The target is ATP synthase subunit delta from an Acidobacteriota bacterium, possibly just one domain of it: MSLGLVANRYAKALLQIALKEKSVTEMNQALHRFTEMQKSHSDLSNLIQLSIIHPKKKAQVVDLILEKSAFSVTFRHFVQVVTEAGRLPLLSQIQKRFNHLVDEREGCLEAKVSSAHPLTEDQKESLIALLSKRTGKKVRLACDMDPRLVGGLKVQVNSTIIDASIVGLLNQMKLKLLAQS

The starting design is a 68-residue minibinder: MSKLEKDLKKFEKKAEKFLKNPKNKGNEKAISFFIRQIIKLAKKFPEASDEIIDFGIEVFKELFDEYN

Predicted complex (target, then binder):
């Protein structure tokens, strides 16, 4: 079974739990927070990847970490299941797949925004409003920084539709929409 | 006393000193220290990683509760 199919199965399982408990937003936030902890803390990333620790023992260590980081019991249980299966290295893939599943249910579009400089909260709100008005859907921004974009902005919408009027409005905000492949 | 037992006691003393220090206050610093020490010991004694994990969890819980 491919790693993408495995990650999709775990993402679907978490969504089923979250729907039953009416906690989809909470689980989405928890999964994002834990994924970002891995990315920002090399010690945690190293622990997750280390194969000499038996999966059941790794699950105990990770659960202690999540407990002391104030994660909910439901999320901790999910992570224990993933970790005991030896699949915690797929954490980032599981998180991305879960986000996608949530977006599909809510009719939400993800707009990937790359910029040379950090966007202010006002700029983010303006961009969300602009994209929501033009697409007719709720929009979530995924922002990152690319210093190579001198004076520019790269916007990629999760939809495959590229609208010239969206490009024009983004250019009026000194923004640049790139074709989504 | 085995090399492992000596290093586990050393870890316990280091953990106590680290968690006592107010400059190291904060769950993130305590967690990072714990993870680093467990990885170091597990790499040094890979055949005893289960024992290291069990001991490490017990020590960290006890000291964390005491100093937090």
């Amino acid at each position: 079974m491919s790693l993408g199919l495995v990650a999709n199965r775990y993402a679907k399982a978490l969504l089923q739990i979250a729907l039953k408990e009416k906690s989809v937003t909470e689980m989405n936030q928890a999964l994002h927070r834990f994924t970002e902890m891995q990315k920002s803390h090399s010690d945690l990333s190293n622990l997750i990847q280390l194969s000499i620790i038996h999966p059941k023992k790794k699950a105990q260590v990770v659960d202690l970490i999540l407990e002391k980081s104030a994660f909910s019991v439901t999320f901790r249980h999910f992570v224990q299941v993933v970790t005991e299966a030896g699949r915690l290295p797929l954490l980032s893939q599981i998180q991305k797949r879960f986000n996608h599943l949530v977006d599909e249910r809510e009719g939400c579009l993800e707009a990937k925004v790359s910029s040379a400089h950090p966007l202010t909260e006002d700029q983010k709100e303006s961009l969300i409003a602009l994209l929501s008005k033009r697409t007719g859907k709720k929009v979530r921004l995924a922002c990152d920084m690319d210093p190579r974009l001198v004076g520019g902005l790269k916007v990629q919408v999760n939809s495959t539709i590229i609208d010239a009027s969206i490009v024009g409005l983004l250019n009026q905000m000194k923004l640049k929409l790139l074709a989504q492949s | 006393m085995s090399k492992l037992e000596k290093d586990l006691k050393k870890f316990e003393k280091k953990a106590e000193k680290f968690l006592k220090n107010p400059k190291n206050k904060g769950n993130e610093k305590a967690i990072s220290f714990f993870i680093r020490q467990i990885i170091k010991l597990a790499k040094k004694f890979p055949e005893a990683s289960d024992e290291i994990i069990d001991f490490g969890i017990e020590v960290f819980k006890e000291l964390f509760d005491e100093y937090n």

The site is a mostly helical hydrophobic patch formed by target L44, L47, V61, L64 and I65, extended by L50, I52 and I53 in a loop. Target H41, D43, K57 and K68 line its rim. Binder helices 2 and 3 cover the patch with isoleucines and phenylalanines, while binder R36, D54 and D65 form salt bridges to target D43, K57 and K68, respectively. All structures and binding effects here are computed, not measured. Mutations always refer to the binder.

Mutant I31V/I38V/D50E shows a large loss in predicted affinity against the starting design. Originally, binder I31 lies against target I65 and K68, I38 against target V61, and D50 against target K57. The mutant cannot be placed reliably, so its contacts are unknown. Each valine removes a carbon from the interface, which may loosen the packing, though D50E could also contribute.

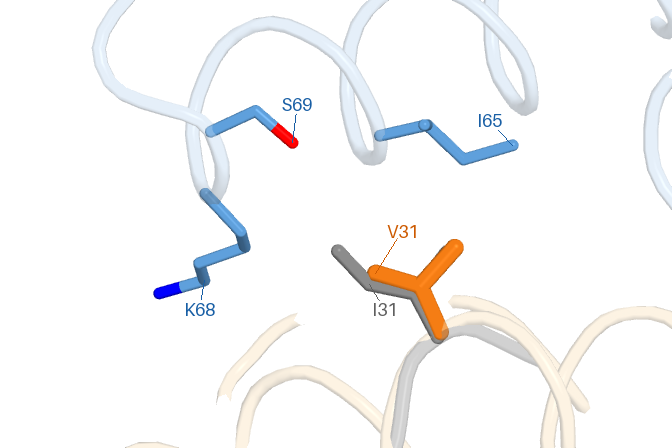
I31V beside target I65, K68 and S69, with the old side chain gray, the new one orange and target residues blue. In every panel, a dashed line is a polar contact in that particular model; the discussion ignores those that don't recur across predictions.

Once E28D/I53V/I57M is introduced, the binder is predicted to be about as tight as before, so the start remains the running best. Binder D28 loses the glutamate's hydrogen bond to target H41, and V53 no longer reaches target V61, while M57 keeps target Q60, V61 and L64. New contacts, from binder A42 to target I53 and binder F60 to target K68, may offset the losses.

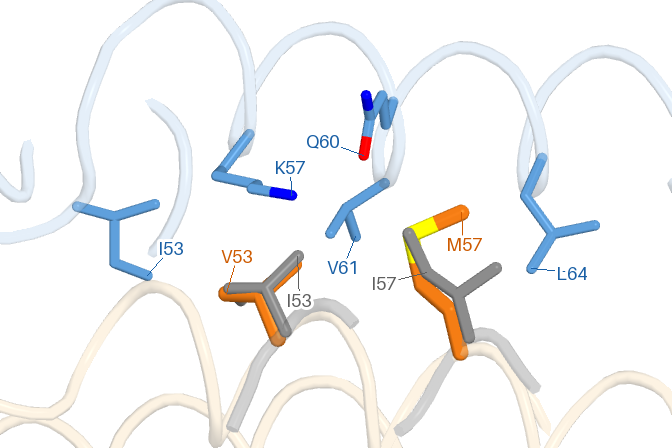
I57M and I53V with target I53, K57, Q60, V61 and L64.

All told, A42V/E62K is predicted to bind more strongly, and it becomes the running best. Binder A42, on helix 2, only grazes target I52 and I53, whereas valine settles against both. Binder position 62 has no lasting target contact with either side chain. Better coverage of the hydrophobic loop is the likelier explanation, although the mutations are not tested separately.

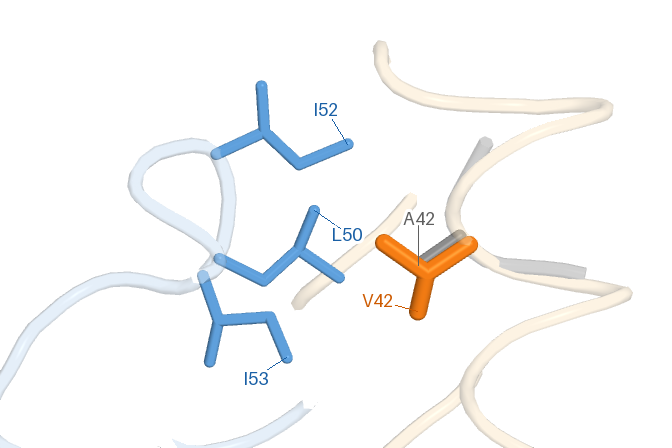
A42V with target L50, I52 and I53.

Following I39Q/I57Q, predicted binding is sharply reduced. In the running best, binder I39 meets target N46 and L47, and binder I57 meets target Q60, V61 and L64. No dependable complex emerges for the mutant. Burying a polar amide on each helix probably costs hydrogen bonds to water that this greasy surface cannot replace.

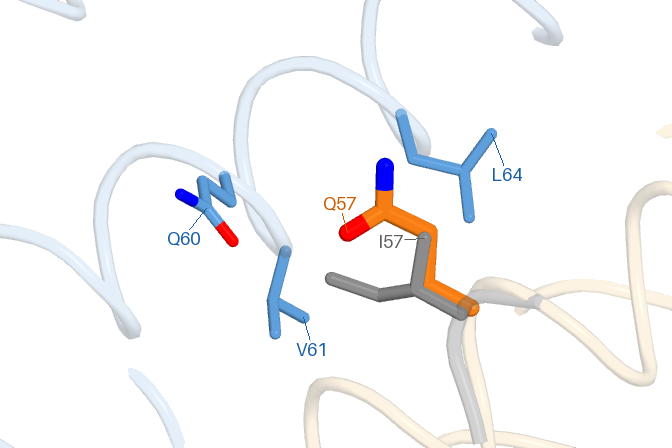
I57Q laid onto the earlier design's pose, with target Q60, V61 and L64.

Mutant I31N/F34I/S49R shows a large loss in computed affinity. Beforehand, binder I31 contacts target I65 and K68, F34 covers target L64, and S49 hydrogen-bonds to the backbone of target I52. The mutant's placement is uncertain. Added polarity at 31, a missing ring at 34 and a bulky charge at 49 are all plausible causes.

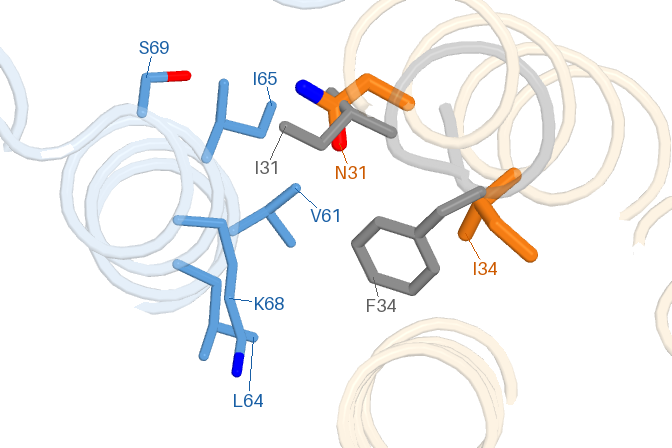
I31N and F34I with target V61, L64, I65, K68 and S69.

With E28D/I35L/G56A in place, the modelled binder becomes tighter, and these mutations join A42V/E62K in the running best. Binder L35 touches target D43, L44, L47 and I65, just as isoleucine does. Binder D28 stays against target H41 but gives up the hydrogen bond, which binder S32 now supplies. Binder I38 picks up target V61, and R36 keeps its salt bridge to target D43 with less packing. Binder A56 makes no steady target contact, but alanine favors a helix more than glycine and may stiffen helix 3. No single mutation can take the credit.

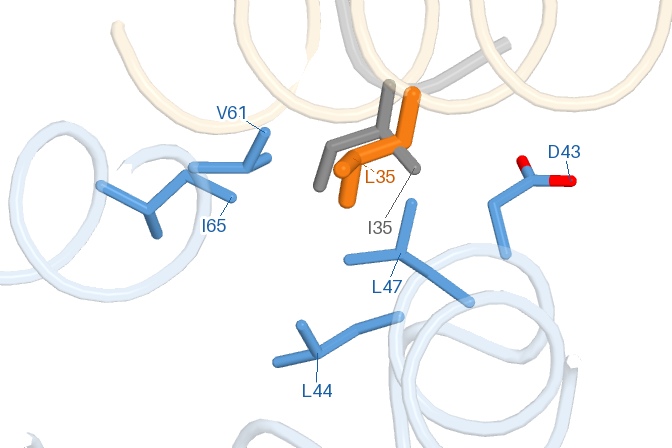
I35L with target D43, L44, L47, V61 and I65.

Overall, D28R/V42I/F60V is predicted to bind far more weakly. The mutated residues keep their partners, and binder R28 even adds a hydrogen bond to the backbone of target S40. The losses appear elsewhere: binder I38 and I57 leave target V61, and binder K61 leaves target L64. Extra bulk at 42 or less at 60 may shift how the helices sit on the patch.

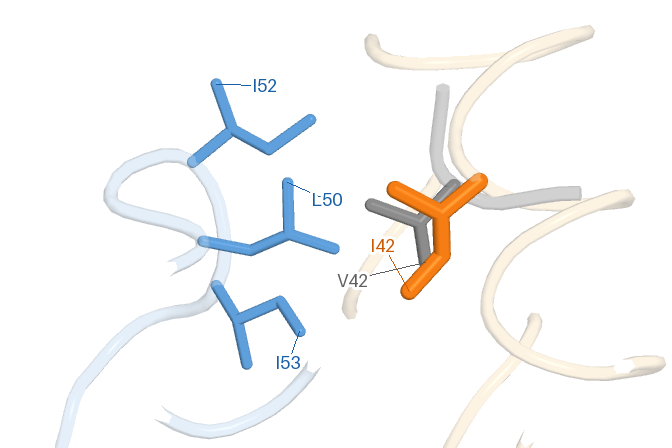
V42I with target L50, I52 and I53.

Following N27F/F60L/D65K, modelled binding is reduced. Binder F27 trades a hydrogen bond to the backbone of target K68 for packing against target K68 and S69. D65K removes the salt bridge to that same lysine and puts a like charge nearby. Binder L60 still meets target L64, but binder I57 no longer does, and S32 loses its bond to target H41. The new ring apparently cannot make up for all this.

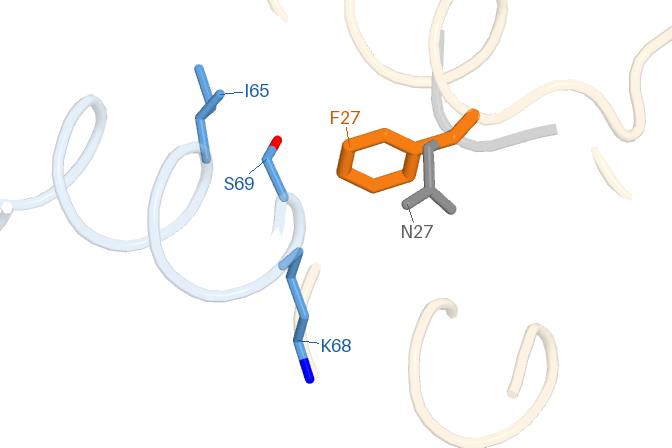
N27F with target I65, K68 and S69.

Mutant R36F/P46I/F60I shows a steep drop in predicted affinity. In the running best, binder R36 pairs with target D43, loop residue P46 skims target I52, and F60 rests on target L64. The mutant has no trustworthy bound structure. Phenylalanine cannot replace the salt bridge, and losing proline may alter the loop between the binding helices.

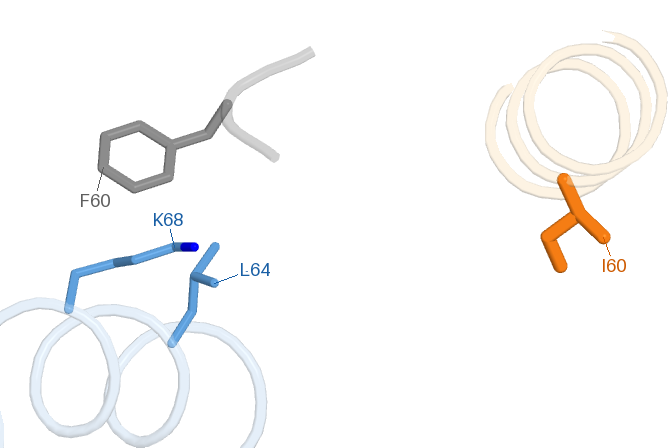
F60I laid onto the earlier design's pose, with target L64 and K68.

Once P46K/S49Y/F64I is introduced, the binder is expected to be much weaker. Binder P46 and S49 normally sit by target I52, with the serine bonded to its backbone, while binder F64 lies along target K68. The new arrangement is too uncertain to read. Tyrosine may be too large for the serine's place, but the loop change and the lost ring at 64 are also suspects.

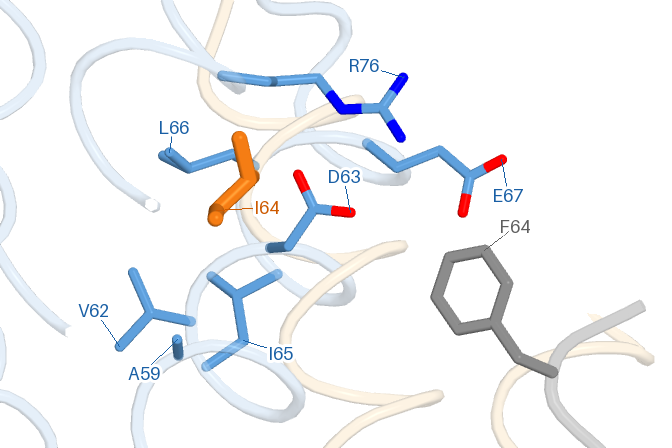
F64I laid onto the earlier design's pose, with target residues including V62, D63, I65 and L66.

Taken together, R36A/V42I/D65Q is predicted to bind more weakly. The salt bridges to target D43 and K68 both disappear, and binder I42, despite being larger, keeps target I53 but loses target I52. Binder D28, L35 and I38 also lose touch with target H41, D43 and V61, respectively. Missing charge pairs and a poorer fit at the loop could each contribute.

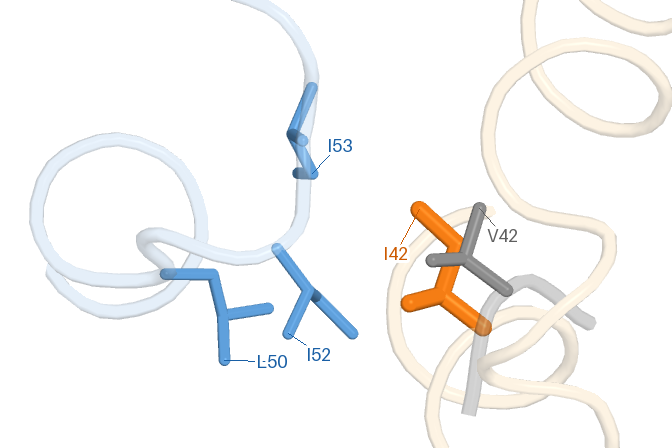
V42I beside target L50, I52 and I53.

After N27D/D54F, computed binding is reduced. Binder N27 can donate a hydrogen bond to the backbone of target K68; a charged aspartate cannot, and it hardly reaches that residue. Binder F54 gives up the salt bridge to target K57 and finds no steady partner. Both mutations remove a polar link at the rim, which probably explains the decline.

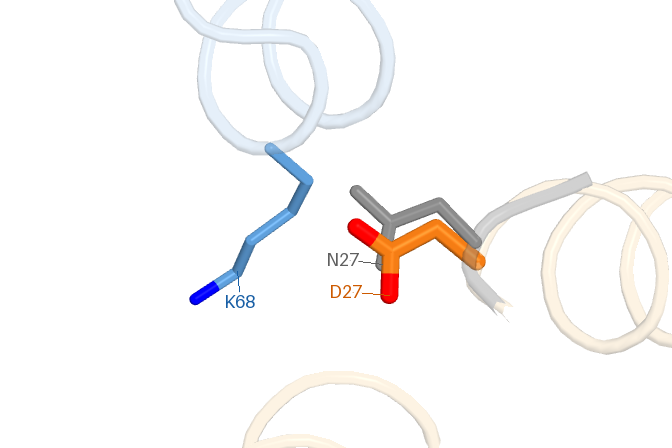
N27D with target K68.

Mutant D54W/F60D shows a large loss in predicted affinity. Binder W54 forfeits the salt bridge to target K57. Binder D60 gains one to target K68 and stays against target L64, but binder I57 loses target Q60 and V61, and binder K61 loses target L64. A new charge pair seems poor compensation for a broken one plus disturbed hydrophobic packing.

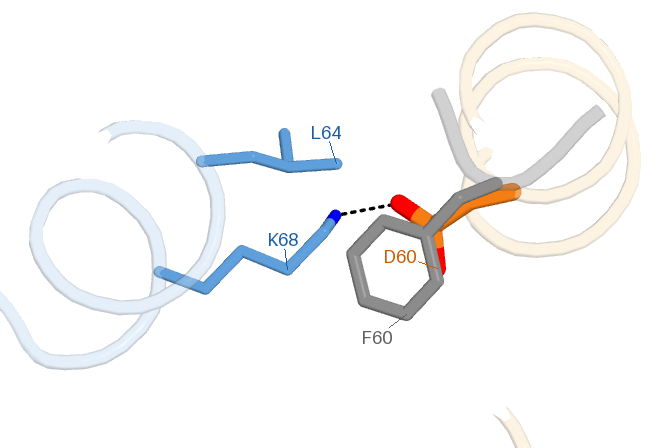
F60D with target L64 and K68.

With I39L/K43E/F64N introduced, the modelled binder becomes weaker. Binder I39 spans target D43, N46, L47 and L50, while leucine keeps only D43 and L47, suggesting that shape matters as well as hydrophobicity. K43E ends a glancing contact with target L50 and I52. Binder N64 still touches target K68, but neighboring binder D65 loses its salt bridge to it.

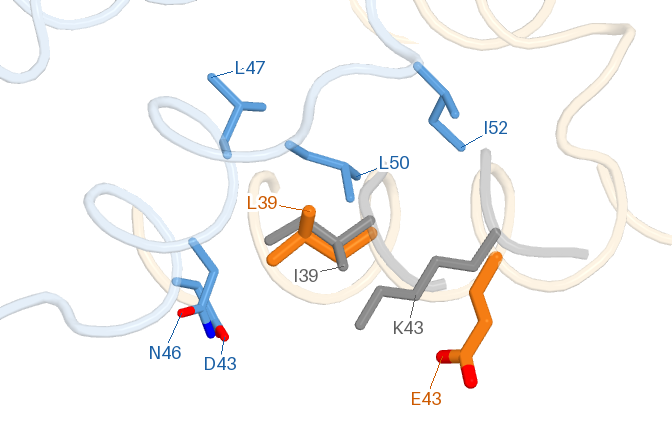
I39L and K43E with target D43, N46, L47, L50 and I52.

All told, I57M/F64Y is predicted to bind about the same and is not carried forward. Binder M57 retains target Q60, V61 and L64, and binder Y64 retains target K68. Both swaps preserve the general character of the side chain, which may be why they are tolerated.

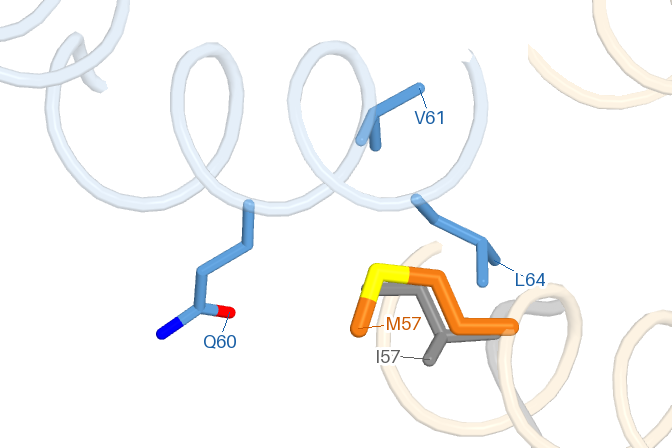
I57M with target Q60, V61 and L64.

The best design overall is E28D/I35L/A42V/G56A/E62K, which has a confidently modelled interface and is predicted to bind more tightly than the start: MSKLEKDLKKFEKKAEKFLKNPKNKGNDKAISFFLRQIIKLVKKFPEASDEIIDFAIEVFKKLFDEYN

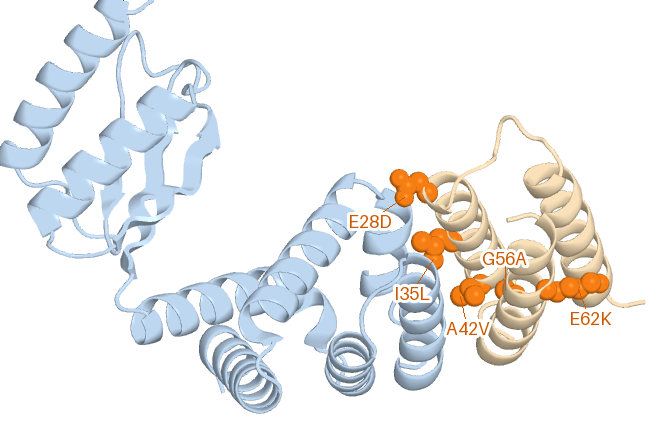
The final complex, with the target pale blue, the binder pale orange and side chains that differ from the start as orange spheres.

For this target, the predictions favor a continuous hydrophobic face with closely fitted side chains. On binder helix 2, that means I31, F34, L35, I38 and I39 over the target's helical patch, and valine at 42 against target I52 and I53. On binder helix 3, it means I53, isoleucine or methionine at 57, phenylalanine at 60 over target L64, and an aromatic ring at 64 along target K68. Alanine at binder 56 may support that helix.

Around the rim, the predictions favor binder R36, D54 and D65 opposite target D43, K57 and K68, plus small hydrogen-bonding residues: binder N27 and S49 for the target backbone, and S32 for target H41. They disfavor polar residues in the hydrophobic face, smaller side chains at binder 31 or 60, isoleucine in place of valine at 42, and trading rim salt bridges for aromatic bulk. Since every mutant combines mutations, these preferences are inferred from patterns and are not isolated effects.